A minibinder against a GIY-YIG nuclease family protein

The starting design is a helical minibinder of 91 residues, and its target is a GIY-YIG nuclease family protein from Bacteroidota. Every structure and every conclusion about binding here comes from computational prediction, with nothing measured.

Target sequence: MPELFYIYVLESLSSNKRYVGMTIDINRRLKEHNAGKSKFTNAFKPWKIIYSETANSRKSARGREKYLKSAAGRRFLKNIFSLND

Starting binder sequence: EDALEDFIWIVFQFIDDMAAEDDDDGDLSEDDLKEVADFTKEELKEFKKENPNIKKDLKAFVKYMKKNYPNDDEDFVMNVLVGILEEVLKQ

A model of the two together, with the target as the first chain:
Amino acid sequence: MPELFYIYVLESLSSNKRYVGMTIDINRRLKEHNAGKSKFTNAFKPWKIIYSETANSRKSARGREKYLKSAAGRRFLKNIFSLND
Amino acid sequence: EDALEDFIWIVFQFIDDMAAEDDDDGDLSEDDLKEVADFTKEELKEFKKENPNIKKDLKAFVKYMKKNYPNDDEDFVMNVLVGILEEVLKQ
């Protein structure tokens, strides 16, 4: 059984929305978002994974998730995916 | 209104993802709710730097949601969101 937690960022193919989450099964979670399980994420499907990283504990993964959702994390992601500041 | 939507989306996705982790019926613990409230307070501070009306807009949003989508079990994450915002805005 894998003990890895995935911290991931989705980007909507139909909008400019991004979703940050964590899961033990990234492929299943992506399928859930694209199937419309959440009312909010259903409005912007389909989604694709644009970034992922791993952590070896739920606590560590939660910390990374919170960081990526924060203002600092948004700047980090913008710098990775944008030629403009 | 872009800043309001962005803020709500950031807080919403945090709640939505936490609820999806629980293998019960999506309930959040008191610790989880505190974590979301603390995160929301910090994000509000950041948003106010460039969006001085954000707190006023959030108050209007909460009032609108409570009037038009009264608390029921149909959308757990949105109910939690509105409650968190209401609590944070009392500060």

The binder's first helix lies across the target's strands and neighboring helices. Its Trp9 rests among the target's Lys17, Tyr19, Phe40 and Trp47, and its Phe14 against Arg62, Glu65, Lys66 and Lys69. The binder's Asp16, Asp17 and Glu21 pair with target arginines, while its second helix reaches the target from Arg62 to Arg74. Each mutant is made from, and compared with, the best design so far, called the template. Mutations are always in the binder.

The predicted affinity conferred by aspartate in place of Phe14, with serine in place of Asp17, roughly equals the template's. Asp14 gives up most of the ring's packing but forms a salt bridge with the target's Lys69. Ser17 trades the target's Met22 backbone and Arg62 for hydrogen bonds to Glu65 and Lys69. The gains may offset the losses.

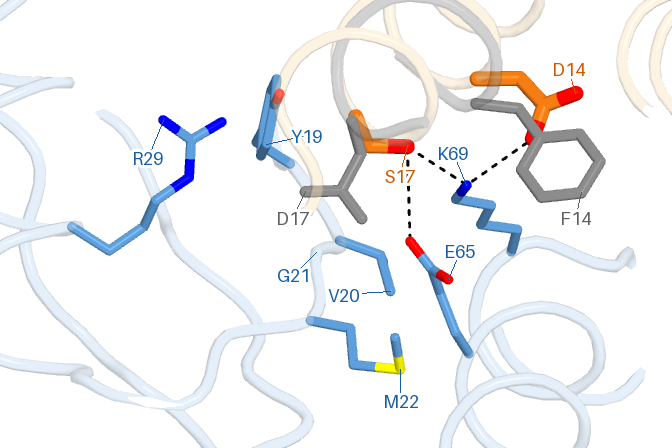
Asp14 and Ser17 near the target's Tyr19, Glu65 and Lys69, with old side chains gray, new ones orange and target residues blue. Here and below, any dashes link polar atoms that lie close in one sampled model; the text goes by what most predictions agree on, which may be fewer bonds.

With serine in place of Asp17 alone, predicted affinity comes out behind the template's. Serine again bonds to the target's Glu65 and Lys69, but the links to Tyr19, Gly21, Met22 and Arg62 go. The acid at position 14 may have compensated in the preceding mutant.

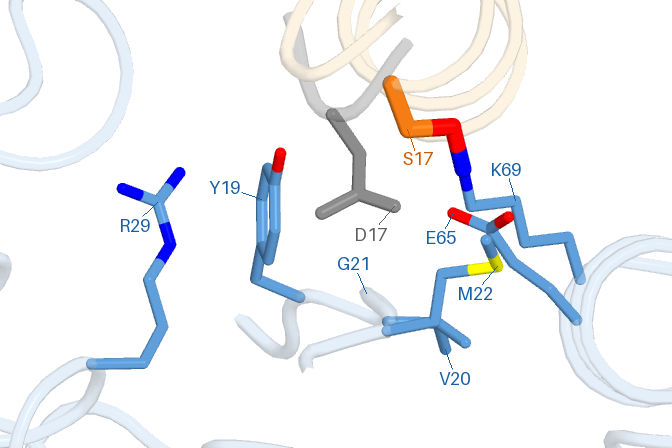
Serine in place of Asp17, with the target's Tyr19, Met22, Glu65 and Lys69.

Glutamate in place of Phe12, with aspartate in place of Phe14, likely gives a far poorer binder. The old rings touched the target's Phe40 and the stretch from Arg62 to Lys69. The mutant cannot be placed reliably, so neither mutation can be singled out.

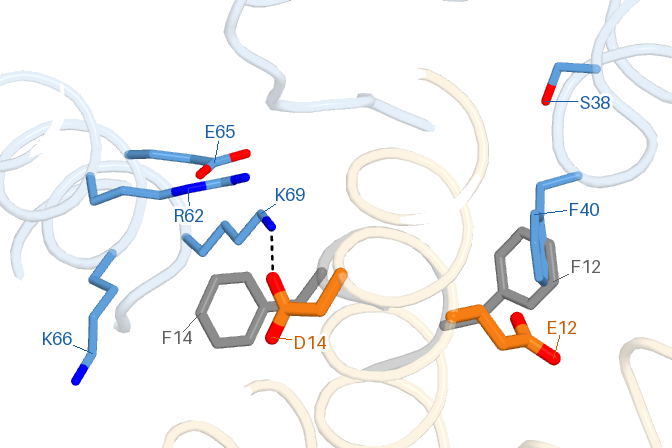
Glu12 and Asp14, with the target's Phe40, Arg62 and Lys69.

Glutamine in place of Asp6, with aspartate in place of Phe39, makes predicted binding much weaker. Asp6 only grazed the target's Lys17, whereas Phe39 leaned on Lys69. Losing the ring could disturb that contact or the binder's own packing, but the docking is too uncertain to tell.

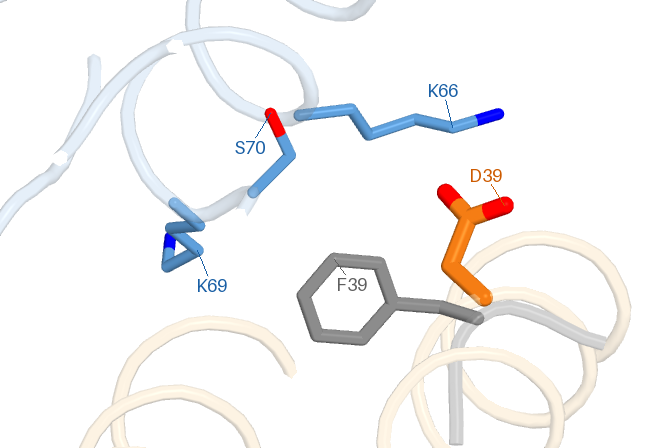
Aspartate in place of Phe39, laid onto the earlier design's pose, with the target's Lys66, Lys69 and Ser70.

Aspartate in place of Phe14, on its own, proves inconsequential for predicted binding. Broad packing gives way to salt bridges with the target's Arg62 and Lys69, though the acid sits near Glu65. Charge pairing seems able to substitute for the ring on this mostly positive patch.

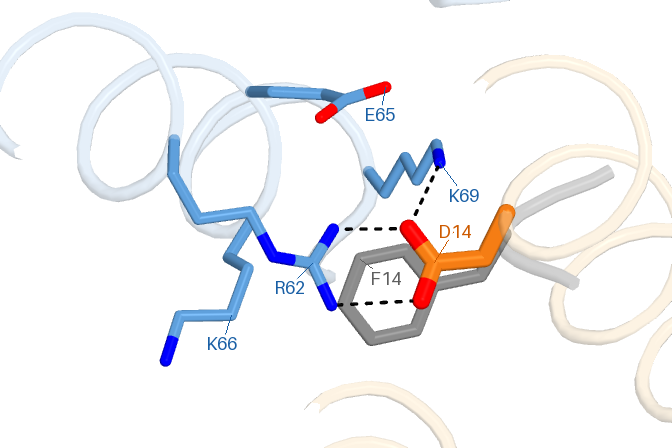
Aspartate in place of Phe14, with the target's Arg62, Glu65, Lys66 and Lys69.

With glutamine in place of Phe14, the binder is likely looser than the template. Glutamine only hydrogen-bonds to the target's Lys69, and the binder's Asp17 loses its bond to the Met22 backbone. A neutral amide apparently offers neither the ring's surface nor the acid's charge.

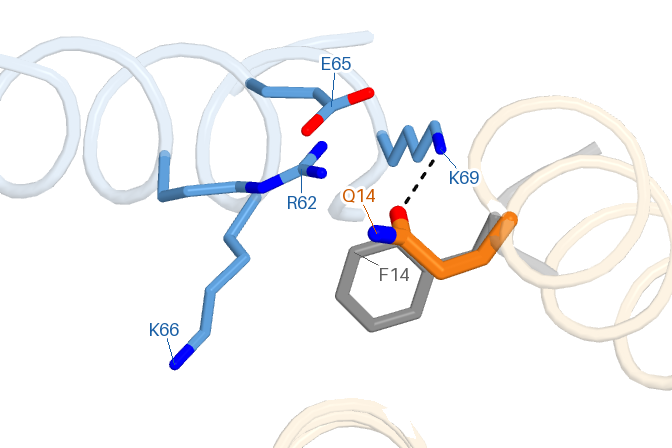
Glutamine in place of Phe14, with the target's Arg62, Glu65, Lys66 and Lys69.

The predicted affinity conferred by glutamine in place of Glu5, with methionine in place of Ala20, exceeds the template's. Position 5 loses its salt bridge to the target's Lys17. Where alanine hardly reached the target's Arg29, methionine lies against Arg29, His33, Lys37 and Ser38, and its backbone bonds to Arg29. Filling that space is a plausible cause, though neither mutation is tested alone. Both enter the template.

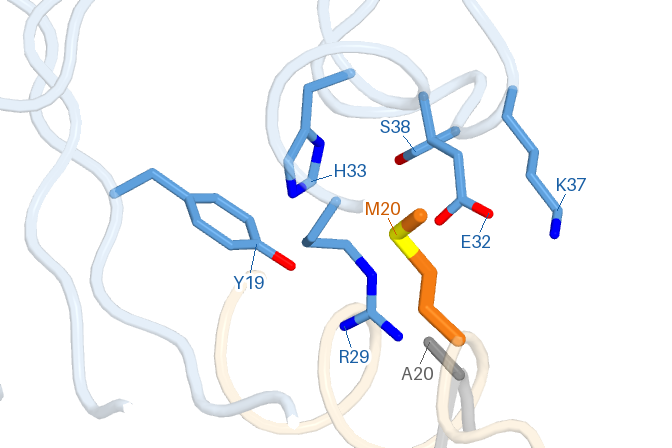
Methionine in place of Ala20, with the target's Arg29, His33, Lys37 and Ser38.

With aspartate in place of Glu35, predicted affinity comes out even with the template's. The shorter acid stops packing against the target's Arg62 and Lys66 but keeps the Lys66 salt bridge, suggesting that the packing adds little.

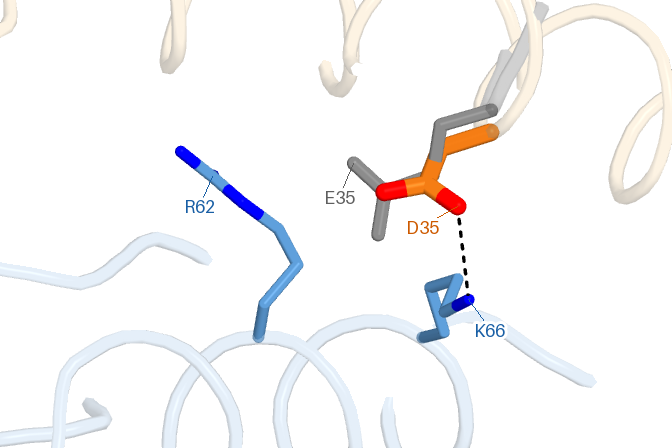
Aspartate in place of Glu35, with the target's Arg62 and Lys66.

Serine in place of Trp9 likely gives a poorer binder. The indole nestled among the target's Lys17, Phe40, Phe44 and Trp47 and hydrogen-bonded to the Arg18 backbone. Serine merely brushes Phe40. The binder's Gln13 picks up the backbone bond, but that presumably cannot repay the lost aromatic packing.

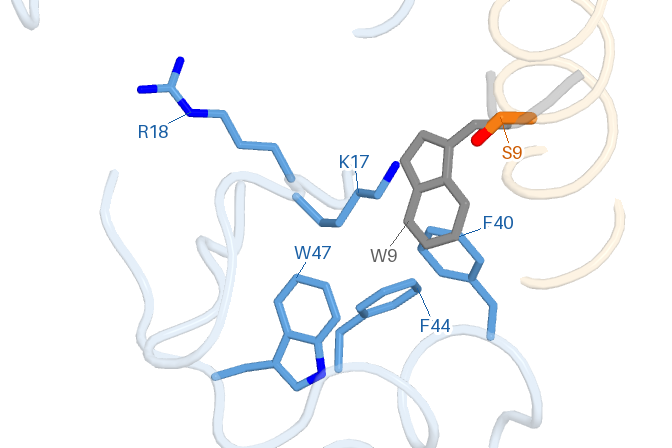
Serine in place of Trp9, with the target's Lys17, Arg18, Phe40, Phe44 and Trp47.

Proline in place of Asp24 makes predicted binding essentially no different. Neither residue at this loop position holds a lasting contact with the target. The binder's nearby Asp22 gains contacts with the target's Thr23 and Ile24, without evident benefit.

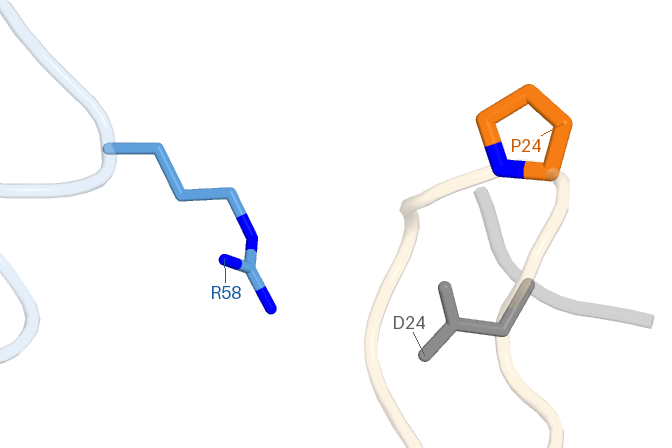
Proline in place of Asp24, with the target's Arg58.

Glycine in place of Asp17, with tyrosine in place of Met18, is predicted to be strongly detrimental. Tyrosine rests on the target's Arg62 as methionine did. Glycine loses the salt bridges to the target's Arg29 and Arg62 and the bonds to Tyr19 and Met22, and it may loosen the helix. It is the likelier cause, but the pair is not separated.

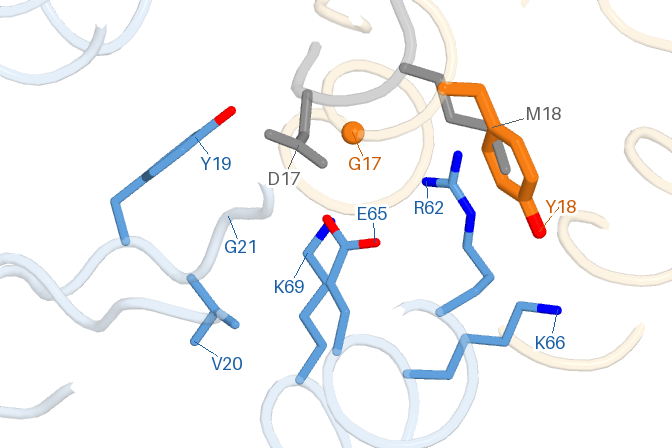
Gly17 and Tyr18, with the target's Tyr19, Gly21 and Arg62.

With glutamate in place of Asp17 and leucine in place of Glu43, the binder is likely about as tight as the template. Glu17 keeps the target's Tyr19 and Arg29, loses Arg62 and reaches Tyr8, so a longer acid appears to fit. Position 43 exchanges packing on the target's Ser70 for a glancing contact with Lys69.

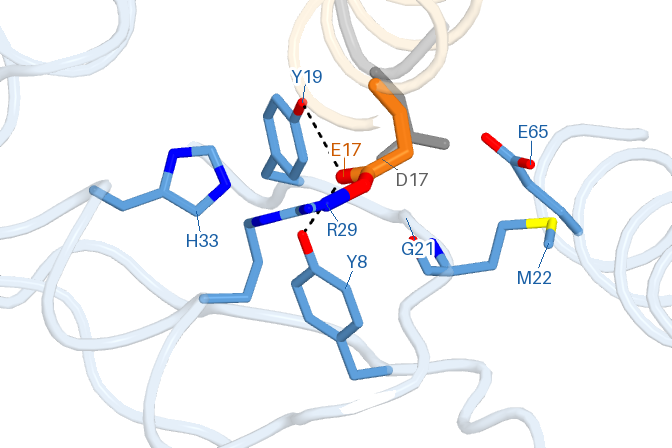
Glutamate in place of Asp17, with the target's Tyr8, Tyr19, Met22 and Arg29.

The predicted affinity conferred by methionine in place of Ile10, with threonine in place of Glu46, about equals the template's. Methionine settles against the target's Lys69, which isoleucine only skimmed. Threonine, like the glutamate, scarcely meets the target's Ala71. These contacts look peripheral.

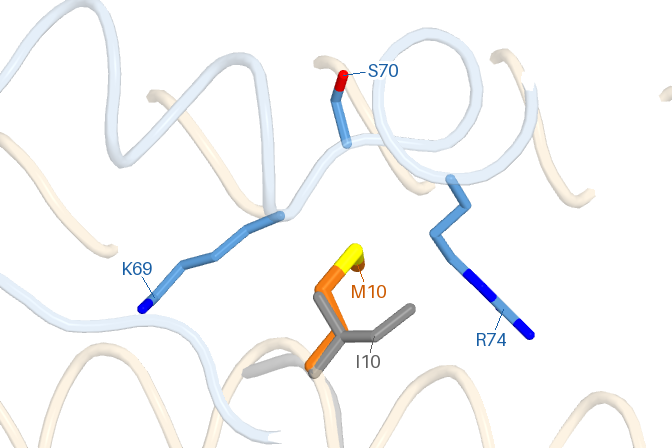
Methionine in place of Ile10, with the target's Lys69, Ser70 and Arg74.

With arginine in place of Phe14, predicted affinity comes out far behind the template's. No dependable bound arrangement emerges. Repulsion from the target's Arg62, Lys66 and Lys69, where the ring lay, would fit the trend: an acid is tolerated, a neutral amide costs something and a base costs most.

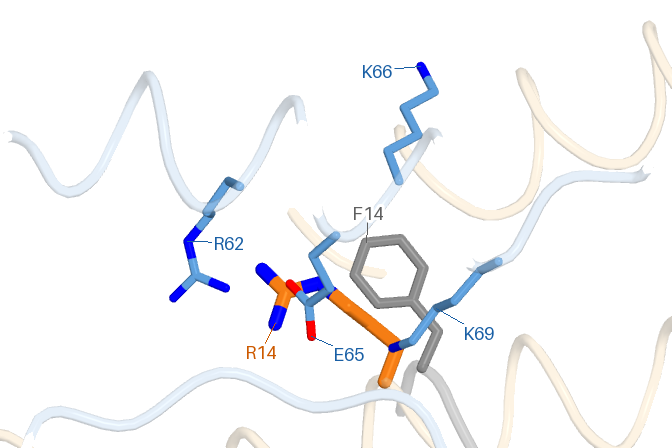
Arginine in place of Phe14, with the target's Arg62, Glu65, Lys66 and Lys69.

Glutamate in place of Gln13 likely leaves the binder on par with the template. It still lies against the target's Tyr19 and Phe40 and bonds to the Val20 backbone, while a hydrogen bond to Lys69 becomes a salt bridge. The shared shape may matter more than charge.

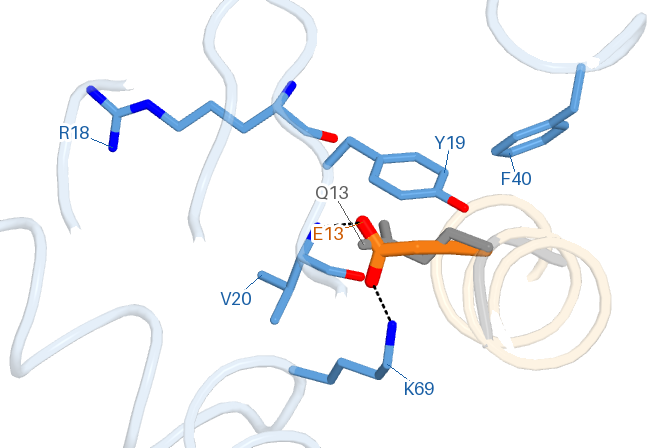
Glutamate in place of Gln13, with the target's Tyr19, Val20, Phe40 and Lys69.

Proline in place of Asp17 makes predicted binding weaker. The position loses all its stable contacts, the binder shifts, and its Met20 leaves the target's Arg29. Proline lacks both the acid and a backbone amide hydrogen, so it probably strains the helix as well.

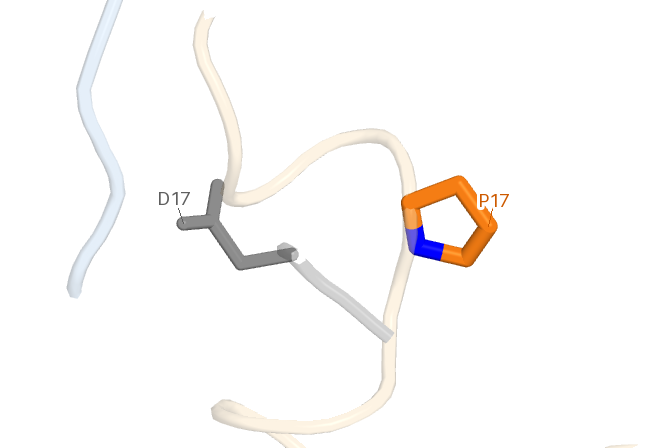
Proline in place of Asp17, with the old binder laid onto the new pose and no target residue close enough to draw.

Glutamate in place of Phe12, by itself, is predicted to be beneficial and is carried forward. Both side chains rest on the target's Phe40, so the contacts do not explain the gain, though extra negative charge may suit this basic surface. The same mutation fared far worse alongside Asp14 on the starting design, so its effect seems to depend on context.

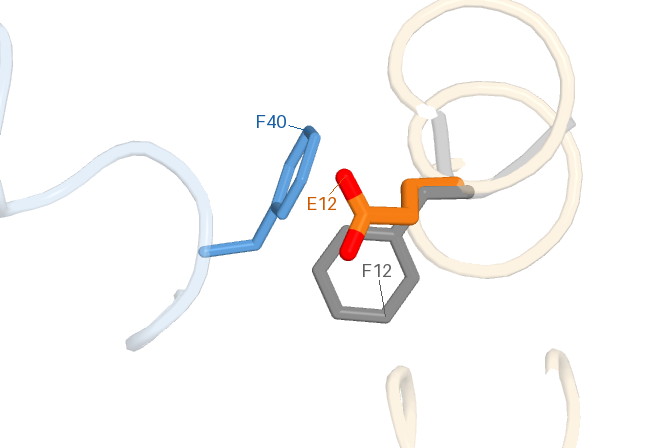
Glutamate in place of Phe12, with the target's Phe40.

With arginine in place of Glu43, the binder is likely tighter than the template, and the mutation is kept. Arginine packs against the target's Ser70 as glutamate did, while the binder's Glu46 now lies against Ser70 and Ala71 and bonds to the Ala71 backbone. Arginine may help position that acid, one helical turn away.

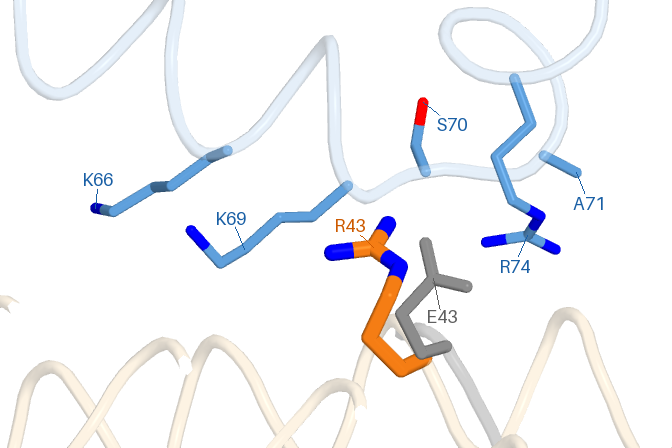
Arginine in place of Glu43, with the target's Lys69, Ser70, Ala71 and Arg74.

This mutant is the best design overall. It carries Gln5, Glu12, Met20 and Arg43, has a confidently modelled interface, and is predicted to bind far better than the starting design.

Final binder sequence: EDALQDFIWIVEQFIDDMAMEDDDDGDLSEDDLKEVADFTKERLKEFKKENPNIKKDLKAFVKYMKKNYPNDDEDFVMNVLVGILEEVLKQ

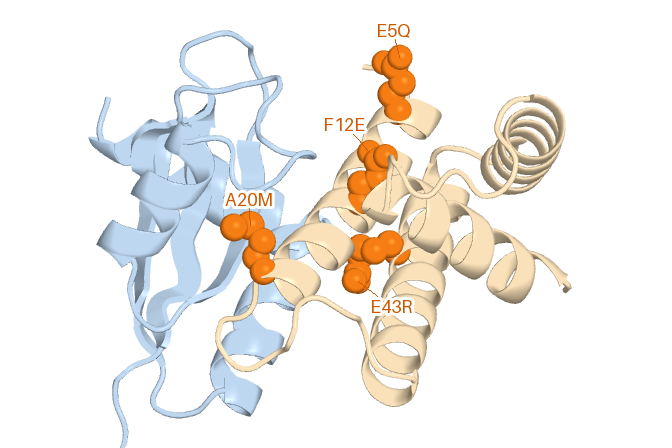
The final complex, with the target pale blue, the binder pale orange and side chains that differ from the start as orange spheres.

For this target, the predictions favor an interface carried by the binder's first helix. They favor tryptophan at position 9 for the aromatic cluster around the target's Phe40, glutamine or glutamate at 13 beside the Val20 backbone, and an acid at 17 near Tyr19 and Arg29. Position 14 takes phenylalanine or aspartate against the target's Arg62 and Lys69. Glutamate at 12 and arginine at 43 each help, and methionine at 20 does so at least together with glutamine at 5. Either acid serves at 35.

The predictions disfavor serine at 9, glutamine or arginine at 14, and proline or a lone serine at 17. They also disfavor glycine at 17 with tyrosine at 18, glutamine at 6 with aspartate at 39, and acids replacing both Phe12 and Phe14.